# Reworking a minibinder against FlgN

The target is a FlgN family flagellar biosynthesis protein from Moellerella wisconsensis: MNNDFLSFHQSLTEDLGQLEAVLLQENTLLSQAHLTPSSLQSIAEKKRRLIETIQYRLKQAQLIPTDSSSKETIIKQQLQNKLTRLQTTNHHNGLLLEARMMLNQYKLDFLAPHYLPEYYGEQGYTQPLIHKRYESKV

The starting design is a 68-residue minibinder: MLREIFRELRRLLREAHEAAAGLTPVEVVSDDEFVEALRNRLRVLEKTIEFLKVEEEFDREAEEERRR

The two are predicted to dock like this:
Amino acid sequence: MNNDFLSFHQSLTEDLGQLEAVLLQENTLLSQAHLTPSSLQSIAEKKRRLIETIQYRLKQAQLIPTDSSSKETIIKQQLQNKLTRLQTTNHHNGLLLEARMMLNQYKLDFLAPHYLPEYYGEQGYTQPLIHKRYESKV
Amino acid sequence: MLREIFRELRRLLREAHEAAAGLTPVEVVSDDEFVEALRNRLRVLEKTIEFLKVEEEFDREAEEERRR
Repeated sequence: MNNDFLSFHQSLTEDLGQLEAVLLQENTLLSQAHLTPSSLQSIAEKKRRLIETIQYRLKQAQLIPTDSSSKETIIKQQLQNKLTRLQTTNHHNGLLLEARMMLNQYKLDFLAPHYLPEYYGEQGYTQPLIHKRYESKV
Repeated sequence: MLREIFRELRRLLREAHEAAAGLTPVEVVSDDEFVEALRNRLRVLEKTIEFLKVEEEFDREAEEERRR
């Protein structure tokens, strides 16, 4: 067993565990009716640091010679399983984020009729923001 | 929050959770794709945060105006 391989695997596993905890926290926050920018900012900063660290560790792992030992094979399979779980959780959070972005657009659409009539009267000139909304549906 | 906005939130979250329940895990093929998927979601999260910061500032300004 290569000691460098074991050391990188332990460090990577710890960081992936932290990422999983953060992704689960994000999932909970995005599912709540009341969402504050400060809670999401904390999540975003943790994710940024972990993504950079995990990317570095994955690149370093590519440089380590490996053998075909049954222990290294098991460790690689465990790593693949963790990455697969994280990818699924990340995609789930992505669906929740898309829901939040669609809500943001719905809020803007709801407010635009009240804003435009009050500001420009009933003559119906459109603002650039309304034009971009229509085009972004695709 | 207006009743219509709250109703729309509940609908969108329900649809997202239903879609997520249908997800089948897909084996990670590339480390670079895994990392990029995380970065893409982080960018969307950051945009959501900025929207919420603007909302919070408007709410605070409206509250201050009412106290005058």

The site is largely helical. The binder's second helix lays Phe34, Leu38 and Leu45 along a nonpolar strip that includes target Leu83, Ile51 and Leu40, while its Arg39, Glu46 and Glu55 form salt bridges. The first helix rests near target Leu103 and Tyr106, and the connecting loop passes target Gln80 and Gln87.

Every structure here, like every gain, loss or tie, is computed rather than measured. Each mutant is built from the parent, the best design so far. Replaced residues belong to the binder, and their contact partners to the target.

## 1. Leu12 to Val, Ala37 to Gln, Glu55 to Asp

Leu12 touches target Ala99, Met102 and Leu103, Ala37's backbone hydrogen-bonds to Asn90, and Glu55 pairs with Lys107. With these replacements in place, predicted binding is much weaker than the parent's.

Asp55 keeps the salt bridge and Gln37 meets target Gln87, but Val12 has no steady partner. Valine may be too short to hold the first helix down.

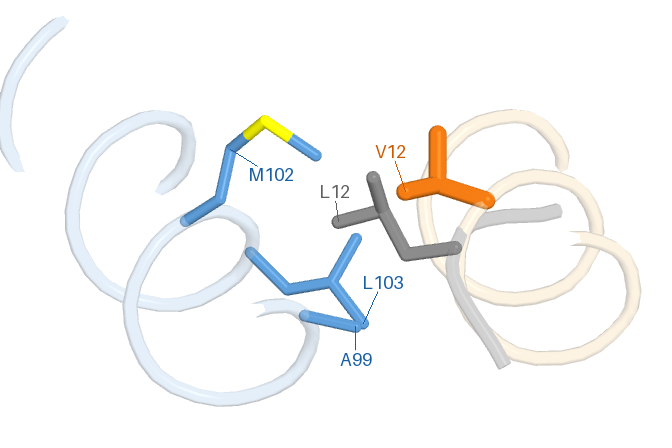
Leu12 to Val near target Ala99, Met102 and Leu103, with the old side chain gray, the new orange and the target's residues blue. In every panel, a dashed line is a polar contact in that particular model; a bond that most other predictions lack is treated as absent in the text.

## 2. Leu23 to Trp, Arg41 to Leu, Val44 to Met

Leu23 lies against target His91 and His92, Arg41 against Asn90 and Gly94, and Val44 against Leu97 and Met101. The replacements render the modelled binder less potent.

It docks differently, with Trp23 at target Leu58, Leu41 by Ile51 and Met44 by Asn93. The added nonpolar surface may favor a poorer arrangement.

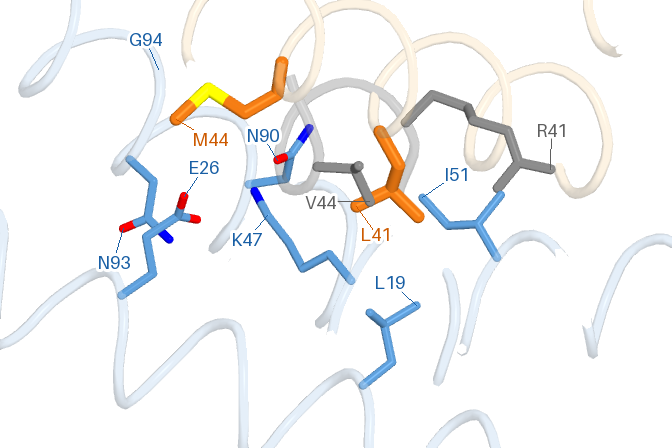
Arg41 to Leu and Val44 to Met near target Ile51, Asn90 and Asn93, with the parent overlaid on the new pose.

## 3. Glu8 to Arg, Arg39 to Glu

Glu8 touches target Leu103 and Tyr106. Arg39 touches Ile51, pairs with Glu52 and hydrogen-bonds to Gln55. Should the binder carry both charge reversals, its predicted affinity will hold steady.

Arg8 disengages and Glu39 keeps only Ile51. However, the binder shifts its Phe6 onto target Leu108 and Leu111, perhaps compensating. A tie leaves the parent unchanged.

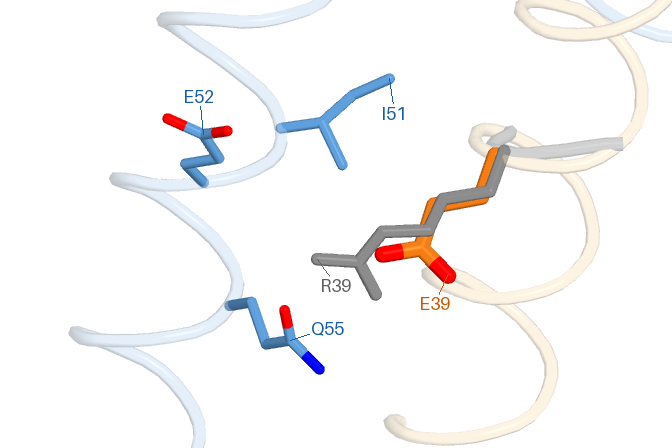
Arg39 to Glu beside target Ile51, Glu52 and Gln55.

## 4. Arg39 to Glu, Glu56 to Ile

The same reversal beside target Glu52 now accompanies replacement of Glu56, which rests on Pro37. The pair is expected to weaken binding greatly.

Ile56 still meets Pro37, while Glu39 again lacks arginine's polar bonds and the first helix sheds contacts. Since Glu39 is tolerated in mutant 3, the trouble may be Ile56 or the absence of compensating contacts.

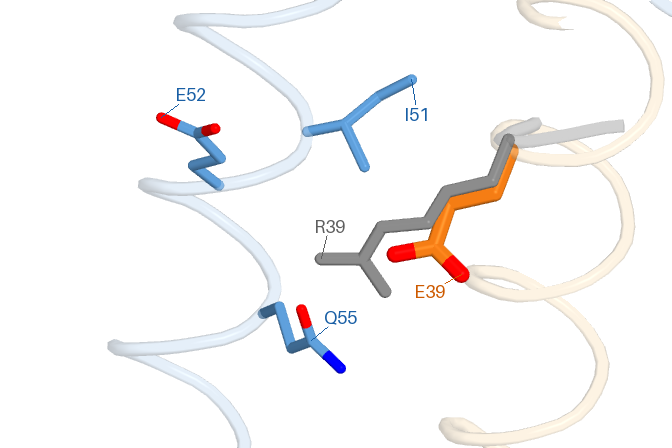
Arg39 to Glu with target Ile51, Glu52 and Gln55.

## 5. Leu23 to Phe, Phe51 to Leu

Leu23 contacts target His91 and His92, and Phe51 covers Asn104 and Leu108. With both replacements in place, computed binding is weaker than the parent's.

Phe23 finds no lasting partner, Leu51 only grazes Asn104, and binder His17 loses its hydrogen bond to target Ser31. Both positions remain nonpolar, suggesting that shape matters.

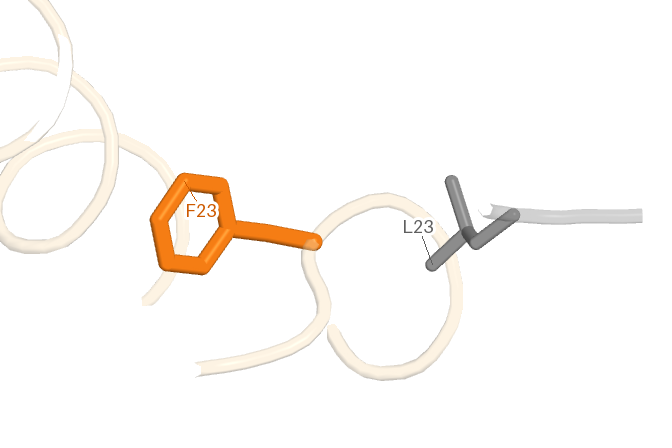
Leu23 to Phe, with the parent overlaid on the new pose and no target residue near enough to draw.

## 6. Val28 to Ser, Arg39 to Glu

Val28 touches target Leu83 and Gln87 and bonds through its backbone to Gln80, while Arg39 engages Ile51, Glu52 and Gln55. These replacements render the binder less potent in the prediction.

The binder shifts, Ser28 merely touches Gln80, and Glu39 scarcely reaches the target. A small polar serine probably anchors the loop less well than valine.

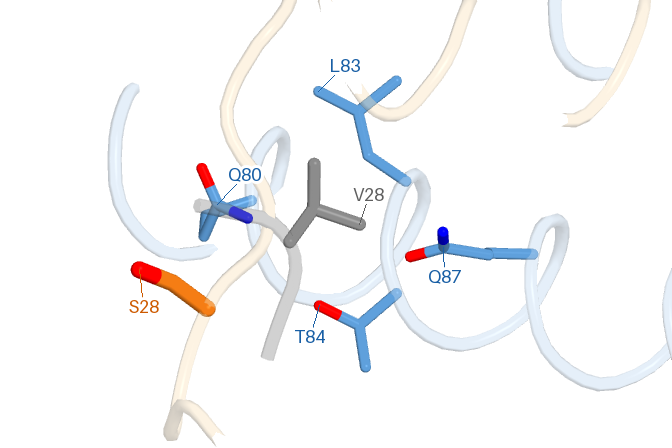
Val28 to Ser near target Gln80, Leu83 and Gln87.

## 7. Leu13 to Tyr, Ala20 to Trp, Ile49 to Tyr

The old residues touch target Ser31, His92 and Leu40, respectively. Should the binder carry all three aromatics, its modelled affinity will stay about level.

The first helix relocates: Tyr13 hydrogen-bonds to target Gln105, and Trp20 covers Gly94, Glu98 and Met101. Tyr49 adds Pro37 and Gln41. These gains may simply balance the contacts abandoned around target Leu103 and Tyr106.

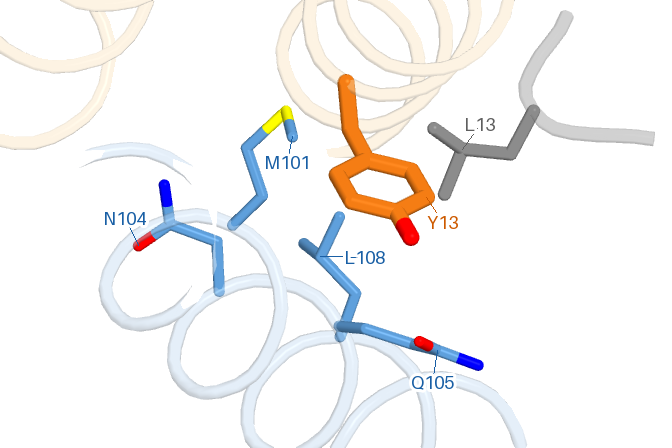
Leu13 to Tyr near target Met101, Gln105 and Leu108, with the parent overlaid on the new pose.

## 8. Leu9 to Met, Leu45 to Met, Glu46 to Lys

Leu9 touches target Ala33, Arg100 and Leu103, Leu45 sits among Leu40, Ala44 and Leu97, and Glu46 pairs with Arg48. The set is expected to weaken binding.

Met9 retains only Leu103, and Met45 leaves Leu97 to reach Glu26 and Lys47. Lys46 loses the salt bridge, a plausible cost of presenting a positive charge to arginine.

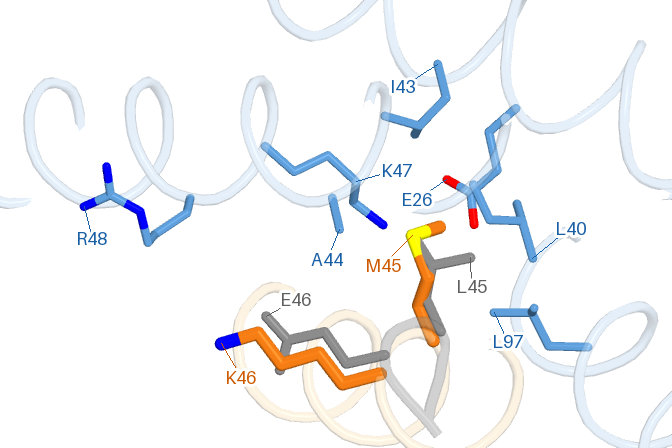
Leu45 to Met and Glu46 to Lys near target Leu40, Ala44, Lys47 and Arg48.

## 9. Leu23 to Val, Val44 to Ala, Leu45 to Ala

Leu23 meets target His91 and His92, while Val44 and Leu45 share the patch around Leu97. With these smaller residues in place, predicted binding is weaker than the parent's.

Val23 loses steady contact, Ala44 only skims the surface, and Ala45 keeps just Leu97. Less nonpolar surface is probably buried.

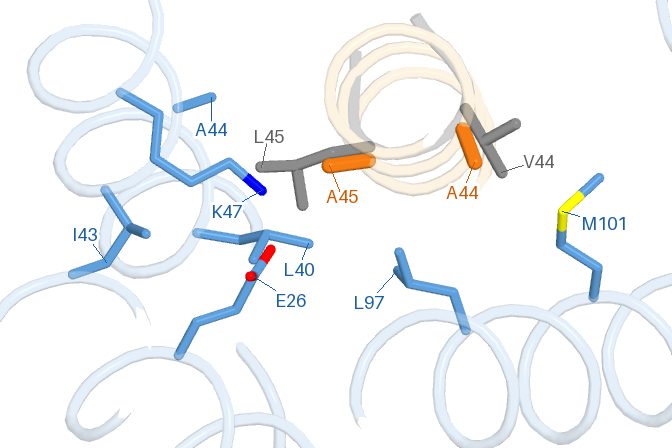
Leu45 to Ala and Val44 to Ala near target Leu40, Leu97 and Met101.

## 10. Leu2 to Trp, Glu8 to Trp, Glu27 to His

Leu2 has no regular partner, Glu8 touches target Leu103 and Tyr106, and Glu27 touches Gln80. The replacements render the modelled binder less potent.

In a shifted pose, Trp2 reaches target Tyr115, but Trp8 and His27 hold nothing steadily. Binder Phe6 gains Leu108 and Leu111, apparently too little to offset the losses.

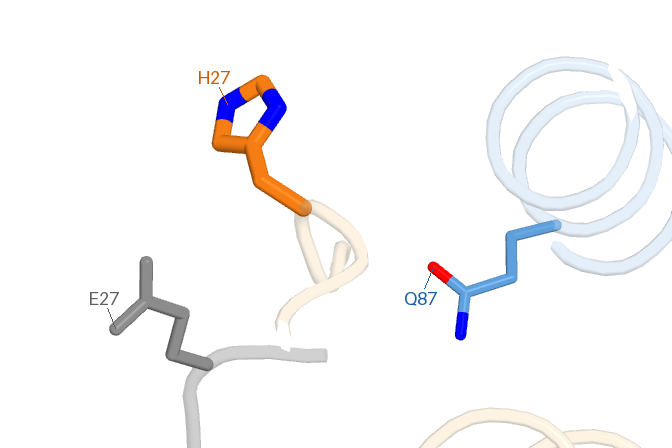
Glu27 to His near target Gln87, with the parent overlaid on the new pose.

## 11. Asp31 to Glu, Ala37 to Tyr

Asp31 touches target Leu58, and Ala37's backbone bonds to Asn90. Should the binder carry both replacements, its predicted affinity will rise. This mutant becomes the parent.

Glu31 keeps Leu58 and hydrogen-bonds to Gln62, presumably thanks to its extra carbon, while Tyr37 lies against Gln87. The first helix moves toward the target's C-terminal end, where binder Leu2 meets Tyr115 and binder Arg3 pairs with Glu118. Either replacement, or both, could be responsible.

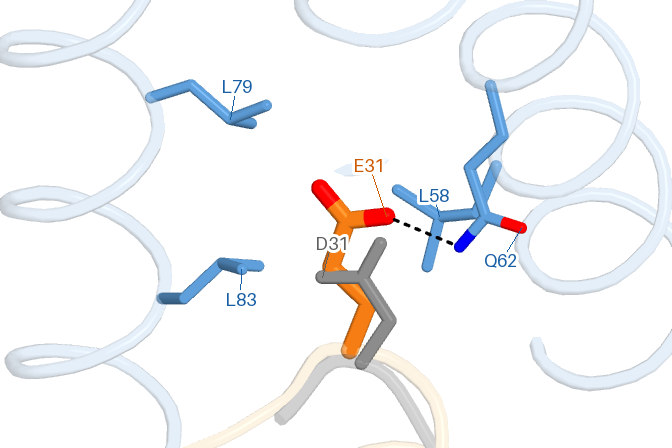
Asp31 to Glu near target Leu58, Gln62, Leu79 and Leu83.

## 12. Leu42 to Met, Phe58 to Val

In the new parent, Leu42 touches target Ala44, Arg48 and Ile51, and Phe58 leans on Tyr115. The pair is expected to weaken binding sharply.

Met42 keeps those neighbors and adds Lys47, but Val58 loses Tyr115, and binder Asp59 loses its salt bridge to Lys107. The missing aromatic contact seems the likelier cause.

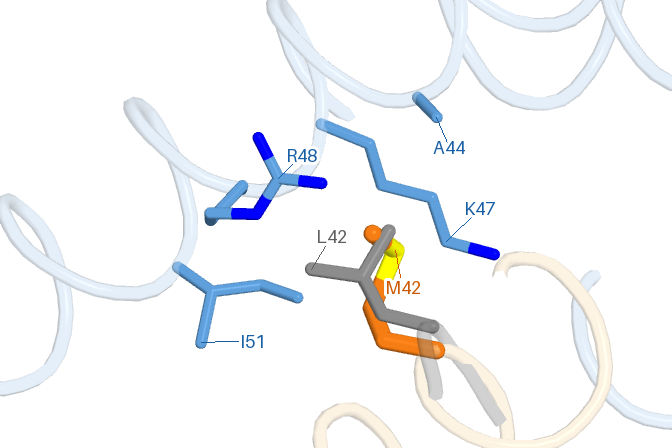
Leu42 to Met among target Ala44, Lys47, Arg48 and Ile51.

## 13. Leu9 to Lys, Lys53 to Ala

Leu9 now touches target Leu108, and Lys53 touches Pro37. With both replacements in place, computed binding is about the same as the parent's.

Both contacts survive. Lysine's hydrocarbon stem can probably stand in for leucine, and touching Pro37 seems not to require a long side chain.

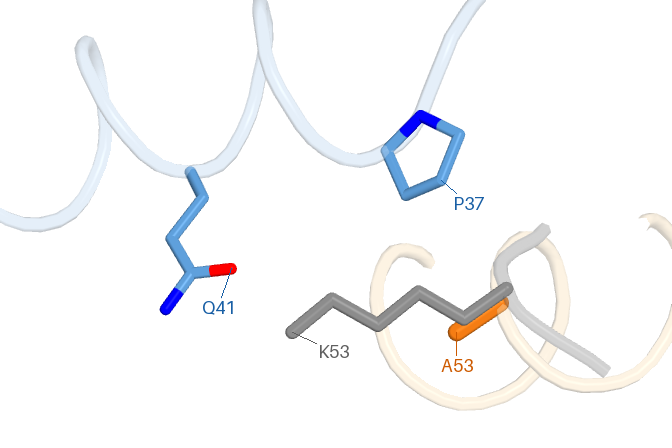
Lys53 to Ala beside target Pro37 and Gln41.

## 14. His17 to Met, Tyr37 to Ser

His17 touches target Met101 and hydrogen-bonds to Gln105, while Tyr37 rests on Gln87. The replacements render the binder far less potent in the prediction.

Ser37 hydrogen-bonds to Gln87 and Asn90, but Met17 moves to Leu95 and Ala99, and the first helix gives up contacts with target Tyr115 and Glu118. A polar residue at 17, a ring at 37, or both may help keep that helix positioned.

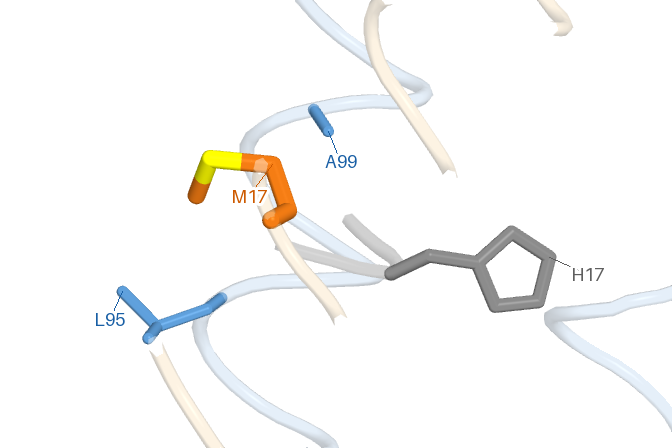
His17 to Met near target Leu95 and Ala99, with the parent overlaid on the new pose.

## 15. Phe34 to Gly, Leu42 to Val, Glu56 to Gln

Phe34 covers target Leu83 and Leu86, Leu42 meets Ala44, Arg48 and Ile51, and Glu56 touches Pro37. Should the binder carry these replacements, its modelled affinity will hold steady.

Gly34's backbone bonds to Gln87, Val42 touches Lys47 and Arg48, and Gln56 keeps Pro37. The contacts do not explain why losing a whole ring costs so little.

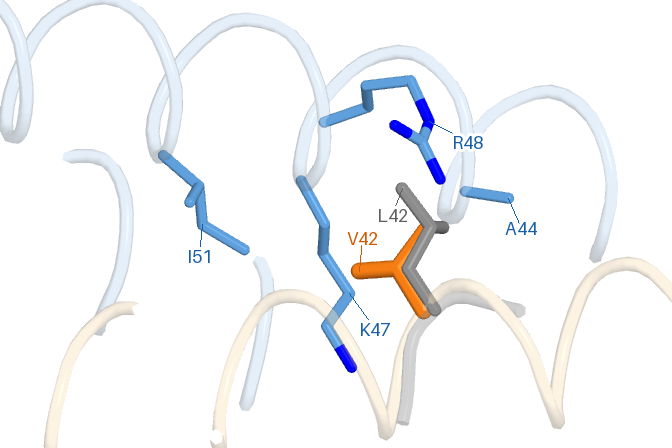
Leu42 to Val among target Ala44, Lys47, Arg48 and Ile51.

## 16. Arg7 to His, Leu9 to Ala, Leu45 to Arg

Arg7 touches target Leu116, Leu9 touches Leu108, and Leu45 sits among Leu40, Ala44 and Leu97. The set is expected to leave binding as is.

His7 keeps Leu116, while Ala9 only brushes Leu108. Arg45 trades nonpolar contacts for a salt bridge with Glu26, whose benefit may be limited by the target's nearby Lys47.

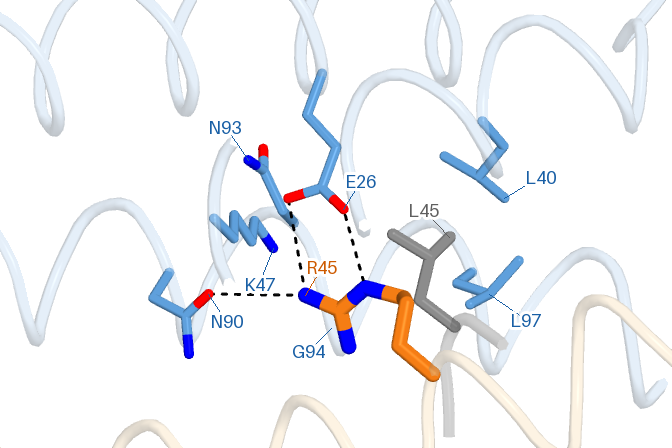
Leu45 to Arg near target Glu26, Leu40, Lys47 and Leu97.

## 17. His17 to Gln, Leu38 to Ile, Thr48 to Tyr

His17 engages target Met101 and Gln105, Leu38 touches Leu19, Ile51 and Asn90, and Thr48 touches Leu97. With these replacements in place, predicted binding is stronger than the parent's, and all three are carried forward.

Tyr48 spans target Leu40, Leu97 and Met101 and hydrogen-bonds to Asn104, its ring and hydroxyl suiting a nonpolar patch with a polar edge. Gln17 keeps only Met101 and Ile38 only Ile51, so tyrosine is a plausible contributor, though no mutant isolates it.

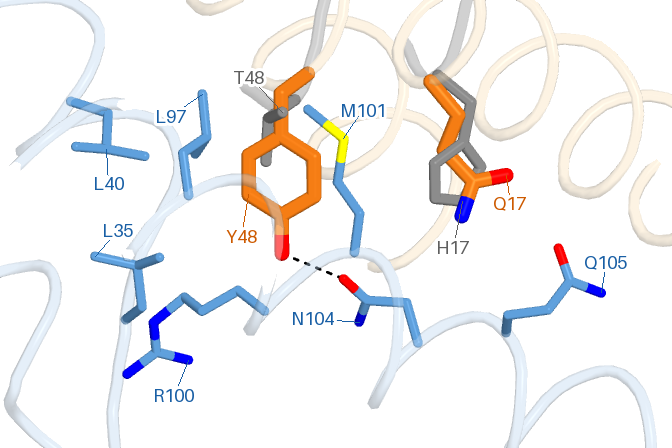
Thr48 to Tyr and His17 to Gln near target Leu40, Leu97, Met101, Asn104 and Gln105.

## 18. Arg3 to Gln, Arg7 to Phe, Leu13 to Lys

Arg3 touches target Tyr115 and Pro117, Arg7 touches Leu116 and pairs with Glu118, and Leu13 lies among Met101, Asn104, Gln105 and Leu108. The replacements render the modelled binder less potent.

Gln3 bonds to Tyr115's backbone and Lys13 to Gln105, while Phe7 keeps Leu116 without the salt bridge. Losing that bridge and placing a charge among nonpolar neighbors may outweigh the new hydrogen bonds.

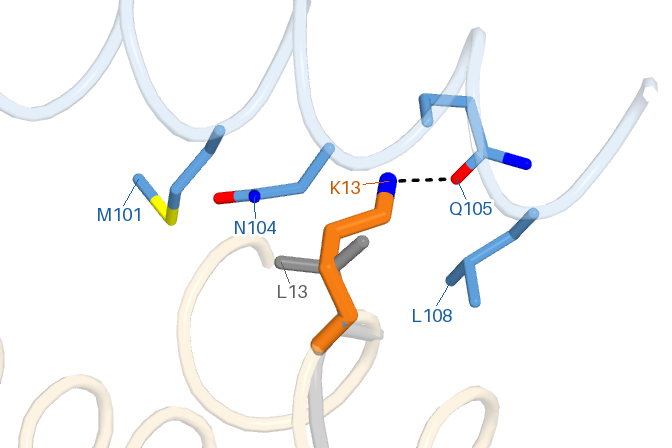
Leu13 to Lys near target Met101, Asn104, Gln105 and Leu108.

## The final design and what the target wants

The best design is mutant 17, predicted to bind far better than the start: MLREIFRELRRLLREAQEAAAGLTPVEVVSEDEFVEYIRNRLRVLEKYIEFLKVEEEFDREAEEERRR

It carries His17 to Gln, Asp31 to Glu, Ala37 to Tyr, Leu38 to Ile and Thr48 to Tyr.

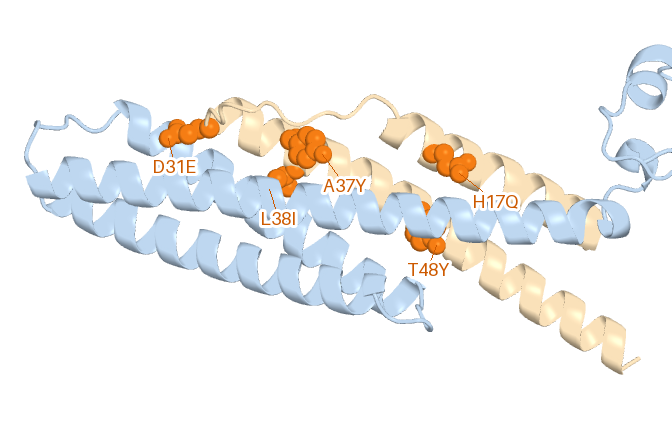
The final complex, with the target pale blue, the binder pale orange and side chains that differ from the start as orange spheres.

The predictions favor a mostly nonpolar face on the binder's second helix, with Ile38, Leu42 and Leu45 along target Ile51, Ala44 and Leu40. They also favor aromatics at binder positions 37, 48, 51 and 58, the two tyrosines adding hydrogen bonds to target His91 and Asn104. Acidic residues suit position 46, facing target Arg48, and positions 55 and 59, facing Lys107.

On the first helix, the favored design sets Phe6 and Leu13 against the target's stretch from Met101 to Leu116, pairs Arg7 with target Glu118 and keeps position 17 polar.

Because replacements come in groups, these preferences are inferences. Binder positions 9, 34 and 53 tolerate large changes in some combinations, and position 45 can accept an arginine that finds a partner. The predictions argue against shrinking positions 44 and 45 together, putting serine at 28, placing a positive charge at 46, or removing the rings at 37, 51 and 58.